Mutating a minibinder against a clostridial micrococcal nuclease

The starting design is a helical minibinder of 93 residues, and its target is a micrococcal nuclease from Clostridia, possibly one domain of the full protein. All structures and outcomes here are computed, not measured, with each effect inferred by comparing predicted interfaces.

Target sequence: MRTVQATVTSVSDGDTVHVNLNGRDERVRMFGVNCPEISHPDLGIKEEPYGREAKAYTERQLTGKKVWLELDVQERDNYGRLLAYVWLEQPSSGSEEEVRTKMFNARLLLDGYAQVMTVSPNVKYADMFVKFQREAREQGKGLWGAAPVPTPGGGAGKQGSGSHYIGNARSKIFHLPTCDWAQKIAPHNRVEFGSREEALNARYRPCKVCGP

Starting binder: QSLEETQFDLAEEAQDNESLRRHLYSKKDYYLFIRDMLEFYKKYGKGLSAEEFIRKFLEYMRKKYKVGRQPGEEELEKALIEFFEEYRRFFER

In silico complex, binder last:
């Protein structure tokens, strides 16, 4: 299995770093995972929960370190970033044991700093990453860390009154209230619905990310 | 203000588009992509057909970010043409 060695020079956010690769500055997007966003005021992006924590984690683990970059079928994105699996130790194979113990992308998932984001054609480790995310969620790691609360009577009372859905009047897309996109809708475009049927009757369509 | 809202609304639409999701990875990427497309339209896109605009925009992106054609770029081009036609009014403001 082929890798190229590089040194991490800085961390942009939890899933994006700069490296020195043979004397060149390269941006690396850690593929197969997505960390919560940090603040980008120039783009109007507000920080998401756990975004600073993911960045700090990546900074502690990678800054100044030699890493091994493994590329998949698509080597760069539309912005010229290298799309890579980042290995903390030179791997001997792509086995689950090697991935779990040596790959930083996998560590982000296992410790609850990222969610899986699989994008074709780069799917080499997709099944392992789904497994690792499930493990982190079941263990309440990181961004999954809300304590599990036993719910006697199950879904009773979960049909709460008030707003269950948030729509954008300009785009006509509606979301679950917990959807990251919903939290950024401009106040004068924000519409609340008490039921999914109300949103559909108002000709809004469901967000394909959060699936309301 | 209004430009920032337009950028967000278009980025929200882009992330909801299954064909575009195959090529953009995070919320930041959607925002950057839409911002670049809006800026390019403002400078060079007036009077172009959707096909001409998207072809020139993708060429601009490849030059700006020093990338060659990527796997699936023909599908991306088709998806962007359809996206631009549907939301043209947002670009023409």
């Amino acid at each position: 299995m082929r890798t190229v060695q590089a040194t991490v020079t800085s961390v942009s956010d939890g899933d994006t770093v700069h490296v020195n690769l043979n004397g060149r500055d390269e941006r690396v997007r850690m593929f197969g995972v997505n960390c919560p966003e940090i603040s980008h005021p120039d783009l109007g992006i507000k920080e998401e929960p756990y975004g600073r924590e993911a960045k700090a984690y990546t900074e502690r683990q990678l800054t100044g370190k030699k890493v091994w970059l493994e590329l998949d079928v698509q080597e760069r994105d539309n912005y010229g970033r290298l799309l890579a699996y980042v290995w903390l130790e030179q791997p001997s194979s792509g086995s689950e044991e090697e991935v779990r113990t040596k790959m930083f992308n996998a560590r982000l998932l296992l410790d609850g700093y990222a969610q899986v984001m699989t994008v074709s054609p780069n799917v080499k480790y997709a099944d392992m990453f789904v497994k690792f995310q499930r493990e982190a969620r079941e263990q309440g790691k990181g961004l999954w860390g809300a304590a599990p609360v036993p719910t006697p009577g199950g879904g009773a009372g979960k049909q709460g009154s008030g707003s269950h859905y948030i729509g954008n009047a300009r785009s006509k897309i509606f979301h679950l209230p917990t959807c990251d996109w919903a939290q950024k809708i401009a106040p004068h475009n924000r519409v609340e619905f008490g039921s999914r049927e109300e949103a559909l009757n108002a000709r809004y369509r469901p967000c394909k990310v959060c699936g309301p | 203000q209004s430009l920032e809202e337009t950028q967000f609304d278009l980025a929200e639409e882009a992330q909801d588009n299954e064909s575009l999701r195959r090529h953009l990875y995070s919320k930041k990427d959607y925002y950057l992509f839409i911002r670049d497309m809006l800026e390019f339209y403002k400078k060079y896109g007036k009077g172009l057909s959707a096909e001409e605009f998207i072809r020139k925009f993708l060429e601009y992106m490849r030059k700006k970010y020093k990338v060659g054609r990527q796997p699936g770029e023909e599908e991306l081009e088709k998806a962007l043409i359809e996206f631009f036609e549907e939301y043209r009014r947002f670009f023409e403001r």

The binder's first helix lies along the target's C-terminal region, near Arg170, His175 and Trp181. Its third helix meets target Glu37, Leu43, Ile45, Tyr79 and Arg81. Binder Tyr25, in the loop before that helix, rests on target Phe31, Met117 and Val119, while the fourth helix and following loop reach target Tyr79, Arg76 and Gln74. Each trial mutates the best design so far, called the parent sequence.

Trial 1. Together, p.Tyr31His and p.Met61Tyr are predicted to make the binder less sticky toward the target. In the parent sequence, Tyr31 in the third helix packs against target Leu43, Ile45 and Trp181, and Met61 in the fourth against target Tyr79. The variant has no reliable placement. Histidine may be too polar for its patch, or tyrosine too rigid to replace methionine. Neither is kept.

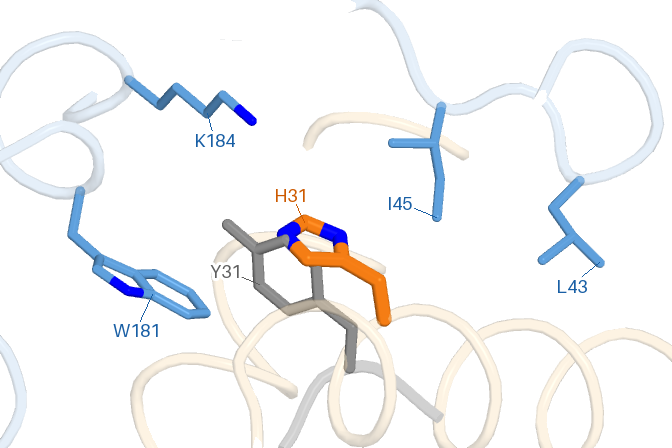
The p.Tyr31His site by target Leu43, Ile45, Trp181 and Lys184, with the old side chain gray, the new one orange and target residues blue. Only one of the repeated predictions is pictured each time, with dashes for its possible hydrogen bonds; a bond that most other predictions lack is treated as absent in the text.

Trial 2. The variant with p.Glu12Trp and p.Tyr65Gly is predicted to show weaker binding than the parent sequence. Binder Glu12, in the first helix, hydrogen-bonds to target Asn168, Ser171 and His175, a network tryptophan is unlikely to reproduce. Glycine removes the fourth-helix ring that rests on target Tyr79. Either could explain why the model cannot settle on a pose, and both are discarded.

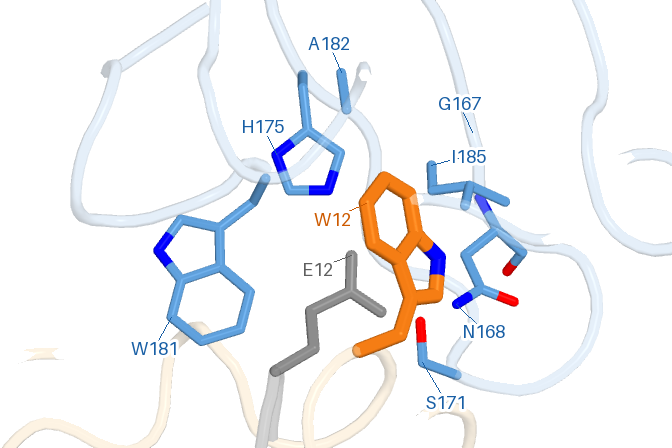
The p.Glu12Trp variant laid onto the earlier pose, near target Asn168, Ser171, His175 and Trp181.

Trial 3. Predicted target engagement with p.Tyr25Glu is reduced relative to the parent sequence. The binder's loop tyrosine lies against target Phe31, Met117 and Val119, whereas the glutamate variant cannot be placed with confidence. A charge is probably costly beside these nonpolar side chains. Tyr25 stays for the next trial.

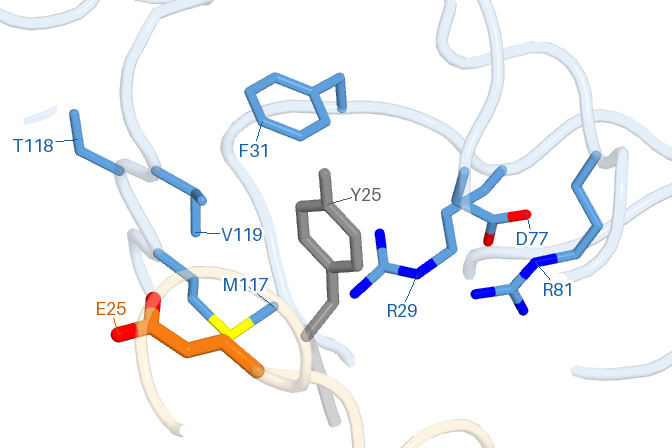
The p.Tyr25Glu variant laid onto the earlier pose, near target Phe31, Met117 and Val119.

Trial 4. Following p.Tyr65Met, the modelled complex shows impaired binding. Binder Tyr65 packs against target Tyr79, and no dependable pose emerges with methionine. Since methionine is also hydrophobic, the flat ring itself may matter, a reading consistent with trial 2. The parent sequence is unchanged.

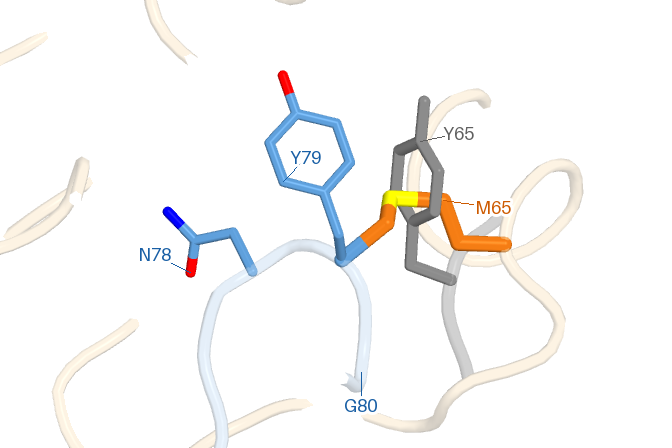
The p.Tyr65Met site beside target Asn78, Tyr79 and Gly80.

Trial 5. The predicted affinity conferred by p.Tyr25Gly far exceeds that of the parent sequence. The ring's packing on target Phe31, Met117 and Val119 disappears, and glycine only grazes the last two. Binder Asp16 gains a salt bridge to target Lys208 but loses a hydrogen bond to its backbone and contact with target Ile173. Given the glutamate result, this loop may need minimal bulk or a backbone conformation that glycine adopts easily. The mutation is carried forward.

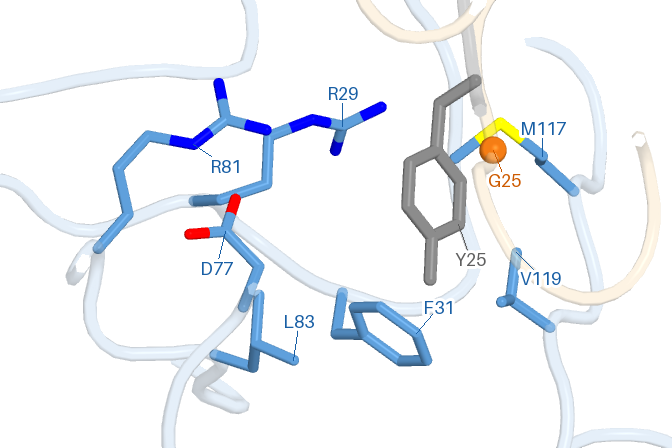
The p.Tyr25Gly site among target Arg29, Phe31, Met117 and Val119.

Trial 6. In the model, p.Gln15Glu with p.Phe90Gln renders the binder less sticky. Binder Gln15, in the first helix, only brushes the target, while Glu15 hydrogen-bonds to target Trp181 and packs against it and Val209. In the fifth helix, however, Gln90 hardly reaches target Arg170, which the phenylalanine lay against, and binder Gln1 also loses that arginine. These losses may outweigh the new bond. Neither mutation is retained.

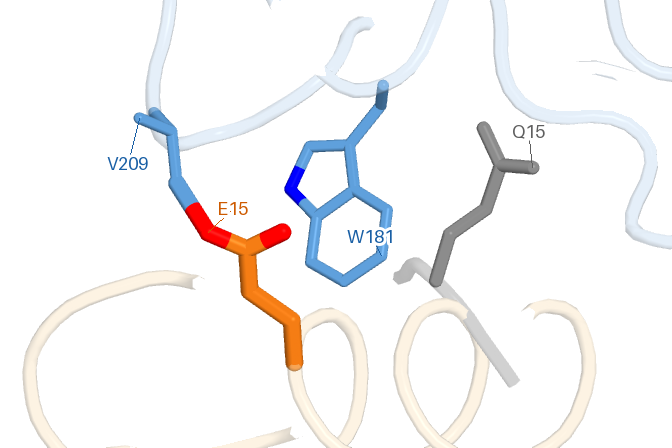
The p.Gln15Glu site by target Trp181 and Val209, with the old binder laid onto the new pose.

Trial 7. The variant with p.Glu12Val and p.Arg93Ala is expected to bind much more weakly than the parent sequence. Alanine at the binder's C-terminus removes a like charge near target Arg170, but also the packing against it. Valine cannot make Glu12's hydrogen bonds to target Asn168, Ser171 and His175. No trustworthy pose results. As in trial 2, losing this polar network is a plausible cause that is not isolated, and the pair is dropped.

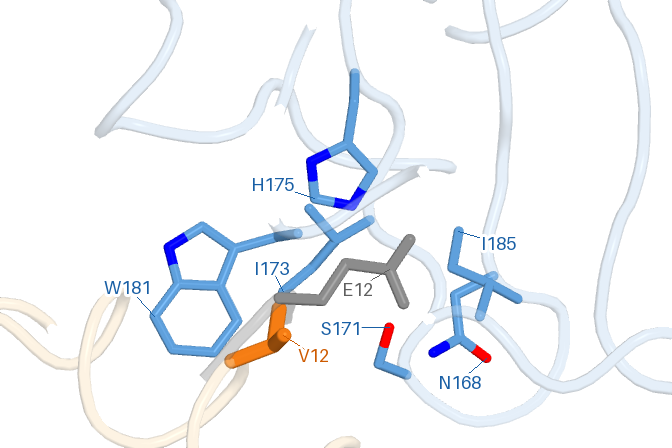
The p.Glu12Val site near target Asn168, Ser171, Ile173 and His175.

Trial 8. With p.Arg22Gln and p.Tyr31Leu, predicted engagement is improved relative to the parent sequence. Position 22, in the binder's second helix, gives up a backbone hydrogen bond to target Ser120 and now only skims the surface. Leu31 keeps the tyrosine's contact with target Ile45 but not with Trp181. The binder shifts: its Glu18 gains target Ile173 and His175, its Gln15 gains target Lys184, and its N-terminus loses target Arg170 and Ala186. The benefit may come from this reseating, with neither mutation separately credited. Both are kept.

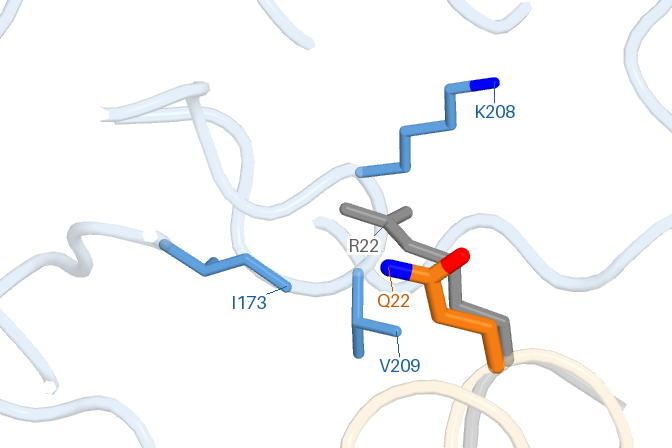
The p.Arg22Gln site near target Ile173, Lys208 and Val209, with the old binder laid onto the new pose.

Trial 9. Following p.Glu18Phe and p.Asp29Gln, the complex is predicted to show severely impaired binding. Phenylalanine cannot make the hydrogen bond from binder Glu18 to target His175, and neutral glutamine cannot replace the third helix's salt bridge from Asp29 to target Arg81. The model finds no secure placement, perhaps through either loss. The parent sequence stands.

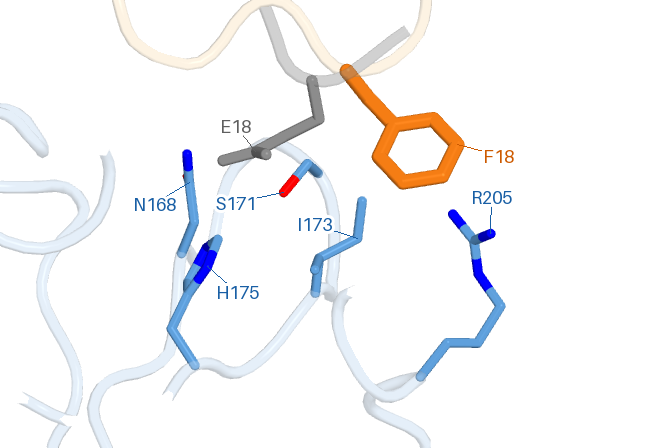
The p.Glu18Phe variant laid onto the earlier pose, near target Ile173, His175 and Arg205.

Trial 10. The computed affinity conferred by p.Leu24Phe and p.Lys28Arg exceeds that of the parent sequence. Binder loop position 24 makes only glancing contact before and after. In the third helix, Arg28 keeps the lysine's packing on target His40 and Ile45, loses its salt bridge to target Asp13 and gains a backbone hydrogen bond to target Glu37. It remains near the like charge of target Arg81. Binder Glu18 moves from target Ile173 and His175 to Trp181, while binder Asp16 and Arg21 gain target Lys184 and Asp180, respectively. This rearrangement may underlie the improvement, and both mutations are carried forward.

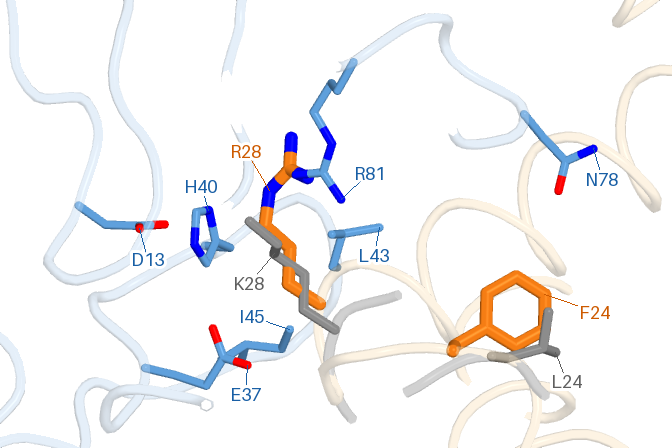
The p.Lys28Arg and p.Leu24Phe sites, with target Asp13, Glu37, His40, Ile45, Asn78 and Arg81.

Trial 11. The mutation p.Phe33Tyr is predicted to make the binder far less sticky. Both rings pack from the third helix against target Asn78 and Tyr79, so local contacts do not explain the drop. Elsewhere, binder Phe8, Asp16 and Arg21 lose target Leu43, Lys184 and Asp180, respectively, hinting that the added hydroxyl disturbs the overall fit. Phe33 stays.

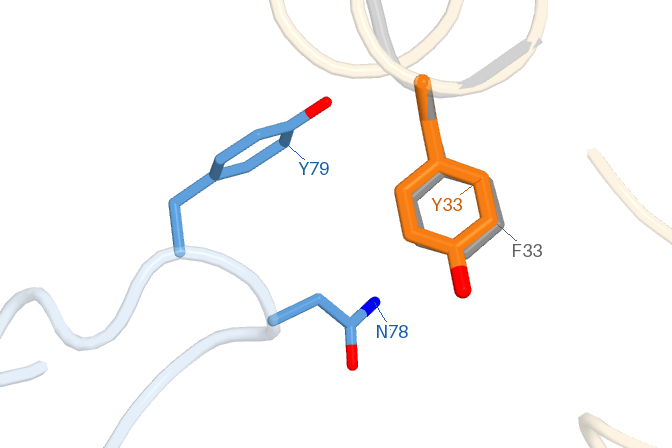
The p.Phe33Tyr site beside target Asn78 and Tyr79, with the old binder laid onto the new pose.

Trial 12. The variant with p.Gln22Thr and p.His23Tyr is expected to show far weaker binding than the parent sequence. Binder Gln22 now lies against target Trp181, whereas the shorter, branched threonine meets target Val209. Position 23 scarcely reaches target Val119 with either ring. Binder Arg21 also loses its packing on target Asp180, so the second helix may be less well seated. Neither mutation is kept.

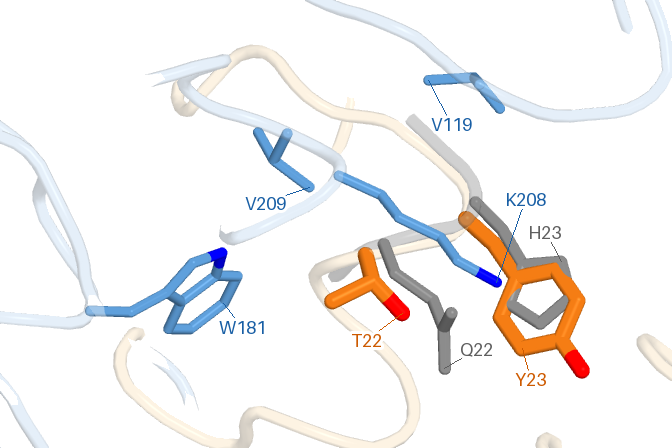
The p.Gln22Thr and p.His23Tyr sites near target Val119, Trp181, Lys208 and Val209.

Trial 13. Modelled engagement with p.Lys27Tyr is sharply reduced relative to the parent sequence. Binder Lys27, at the start of the third helix, packs against target Ile45 and makes a backbone hydrogen bond to target Glu37. Tyrosine keeps neither and merely brushes target Trp181 and Val209. The pose moves, taking binder Phe8 from target Leu43 to Trp181, Lys184 and Ile185. The ring probably cannot fit where the flexible lysine does, and it is discarded.

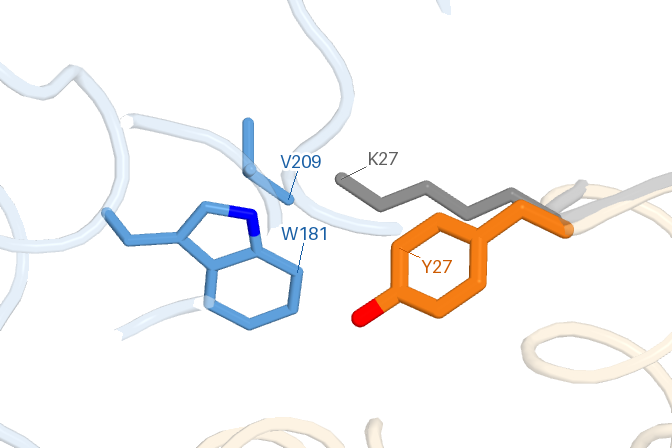
The p.Lys27Tyr site by target Trp181 and Val209, with the old binder laid onto the new pose.

Trial 14. Following p.Arg28Asn and p.Leu32Phe, predicted binding is greatly impaired. Binder Arg28 lies along target His40 and Ile45, and Leu32 contacts target Leu43 and Tyr79. The variant cannot be positioned reliably. Asparagine may be too short for the first site, or phenylalanine too bulky for the second. The parent sequence is retained.

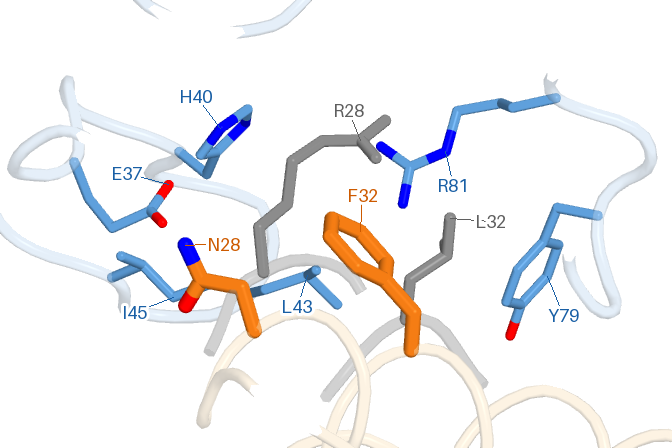
The p.Arg28Asn and p.Leu32Phe sites near target His40, Leu43, Ile45 and Tyr79.

Trial 15. The expected affinity with p.Phe8Lys and p.Val67Trp trails that of the parent sequence by a wide margin. Binder Phe8 covers target Asp42, Leu43 and Gly44, and the loop residue Val67 touches target Arg76. No credible pose emerges. Lysine may forfeit the ring's nonpolar packing, and tryptophan may crowd the target loop. Both are dropped.

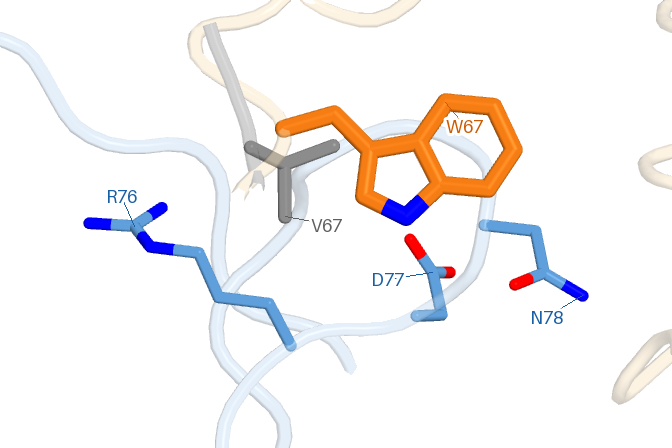
The p.Val67Trp site next to target Arg76, Asp77 and Asn78.

Trial 16. Together, p.Asp16Asn and p.Leu32Met render the binder much less sticky in the prediction. Binder loop residue 16 loses its charge and leaves target Lys184 for Ile173, Cys207 and the backbone of Lys208. Met32 keeps the leucine's packing and adds a backbone hydrogen bond to target Tyr79. The binder shifts, and its Phe8, Glu18 and Arg21 lose target Leu43, Trp181 and Asp180, respectively. The new contacts apparently do not compensate, and neither mutation is kept.

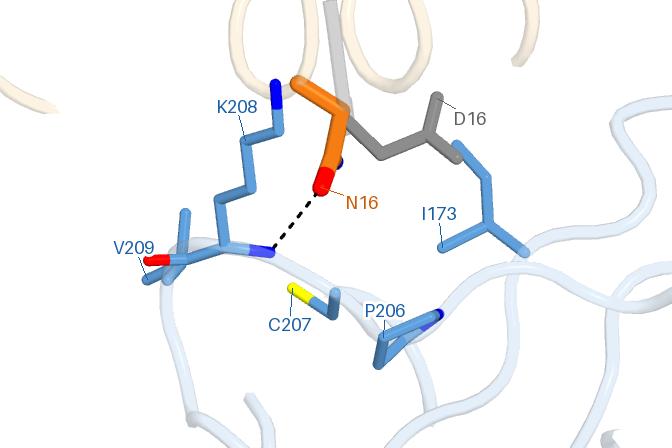
The p.Asp16Asn site near target Ile173, Cys207 and Lys208, with the old binder laid onto the new pose.

The best design is that of trial 10, carrying p.Arg22Gln, p.Leu24Phe, p.Tyr25Gly, p.Lys28Arg and p.Tyr31Leu. Its interface is confidently modelled, and its predicted binding is far better than the starting design's.

Final binder: QSLEETQFDLAEEAQDNESLRQHFGSKRDYLLFIRDMLEFYKKYGKGLSAEEFIRKFLEYMRKKYKVGRQPGEEELEKALIEFFEEYRRFFER

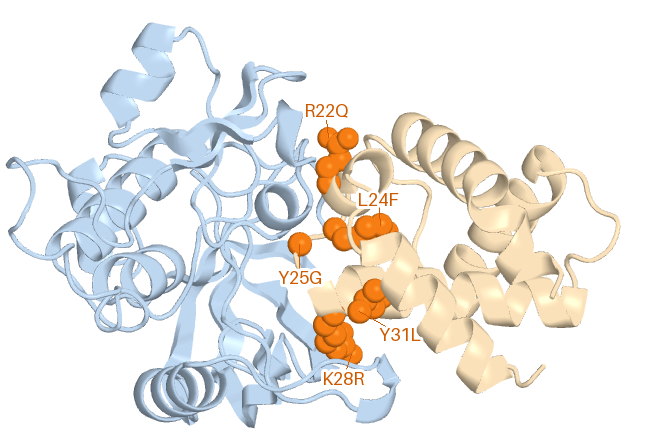
The whole final complex, with the target pale blue, the binder pale orange and side chains that differ from the start as orange spheres.

The predictions favor a binder whose third helix carries the interface. Long, flexible Lys27 and Arg28 pack against target Ile45 while their backbone bonds to target Glu37. Nonpolar Leu31, Leu32 and Phe33 cover target Ile45, Leu43 and Tyr79, and binder Met61 and the ring of Tyr65 add to the packing on Tyr79. Binder Phe8 also rests on target Leu43. Complementary charges pair binder Asp29, Arg35 and Arg21 with target Arg81, Asp42 and Asp180, respectively, while binder Glu18, Arg21 and Gln22 lie against target Trp181.

The clearest single gain is glycine at binder position 25, whose backbone bonds to target Arg29 in the final model. The predictions disfavor glutamate there, tyrosine at binder positions 27 and 33, and, in the starting design, methionine at 65. Preferences drawn from paired mutations are less certain. Overall, they favor preserving the binder's seating over adding local contacts that displace it.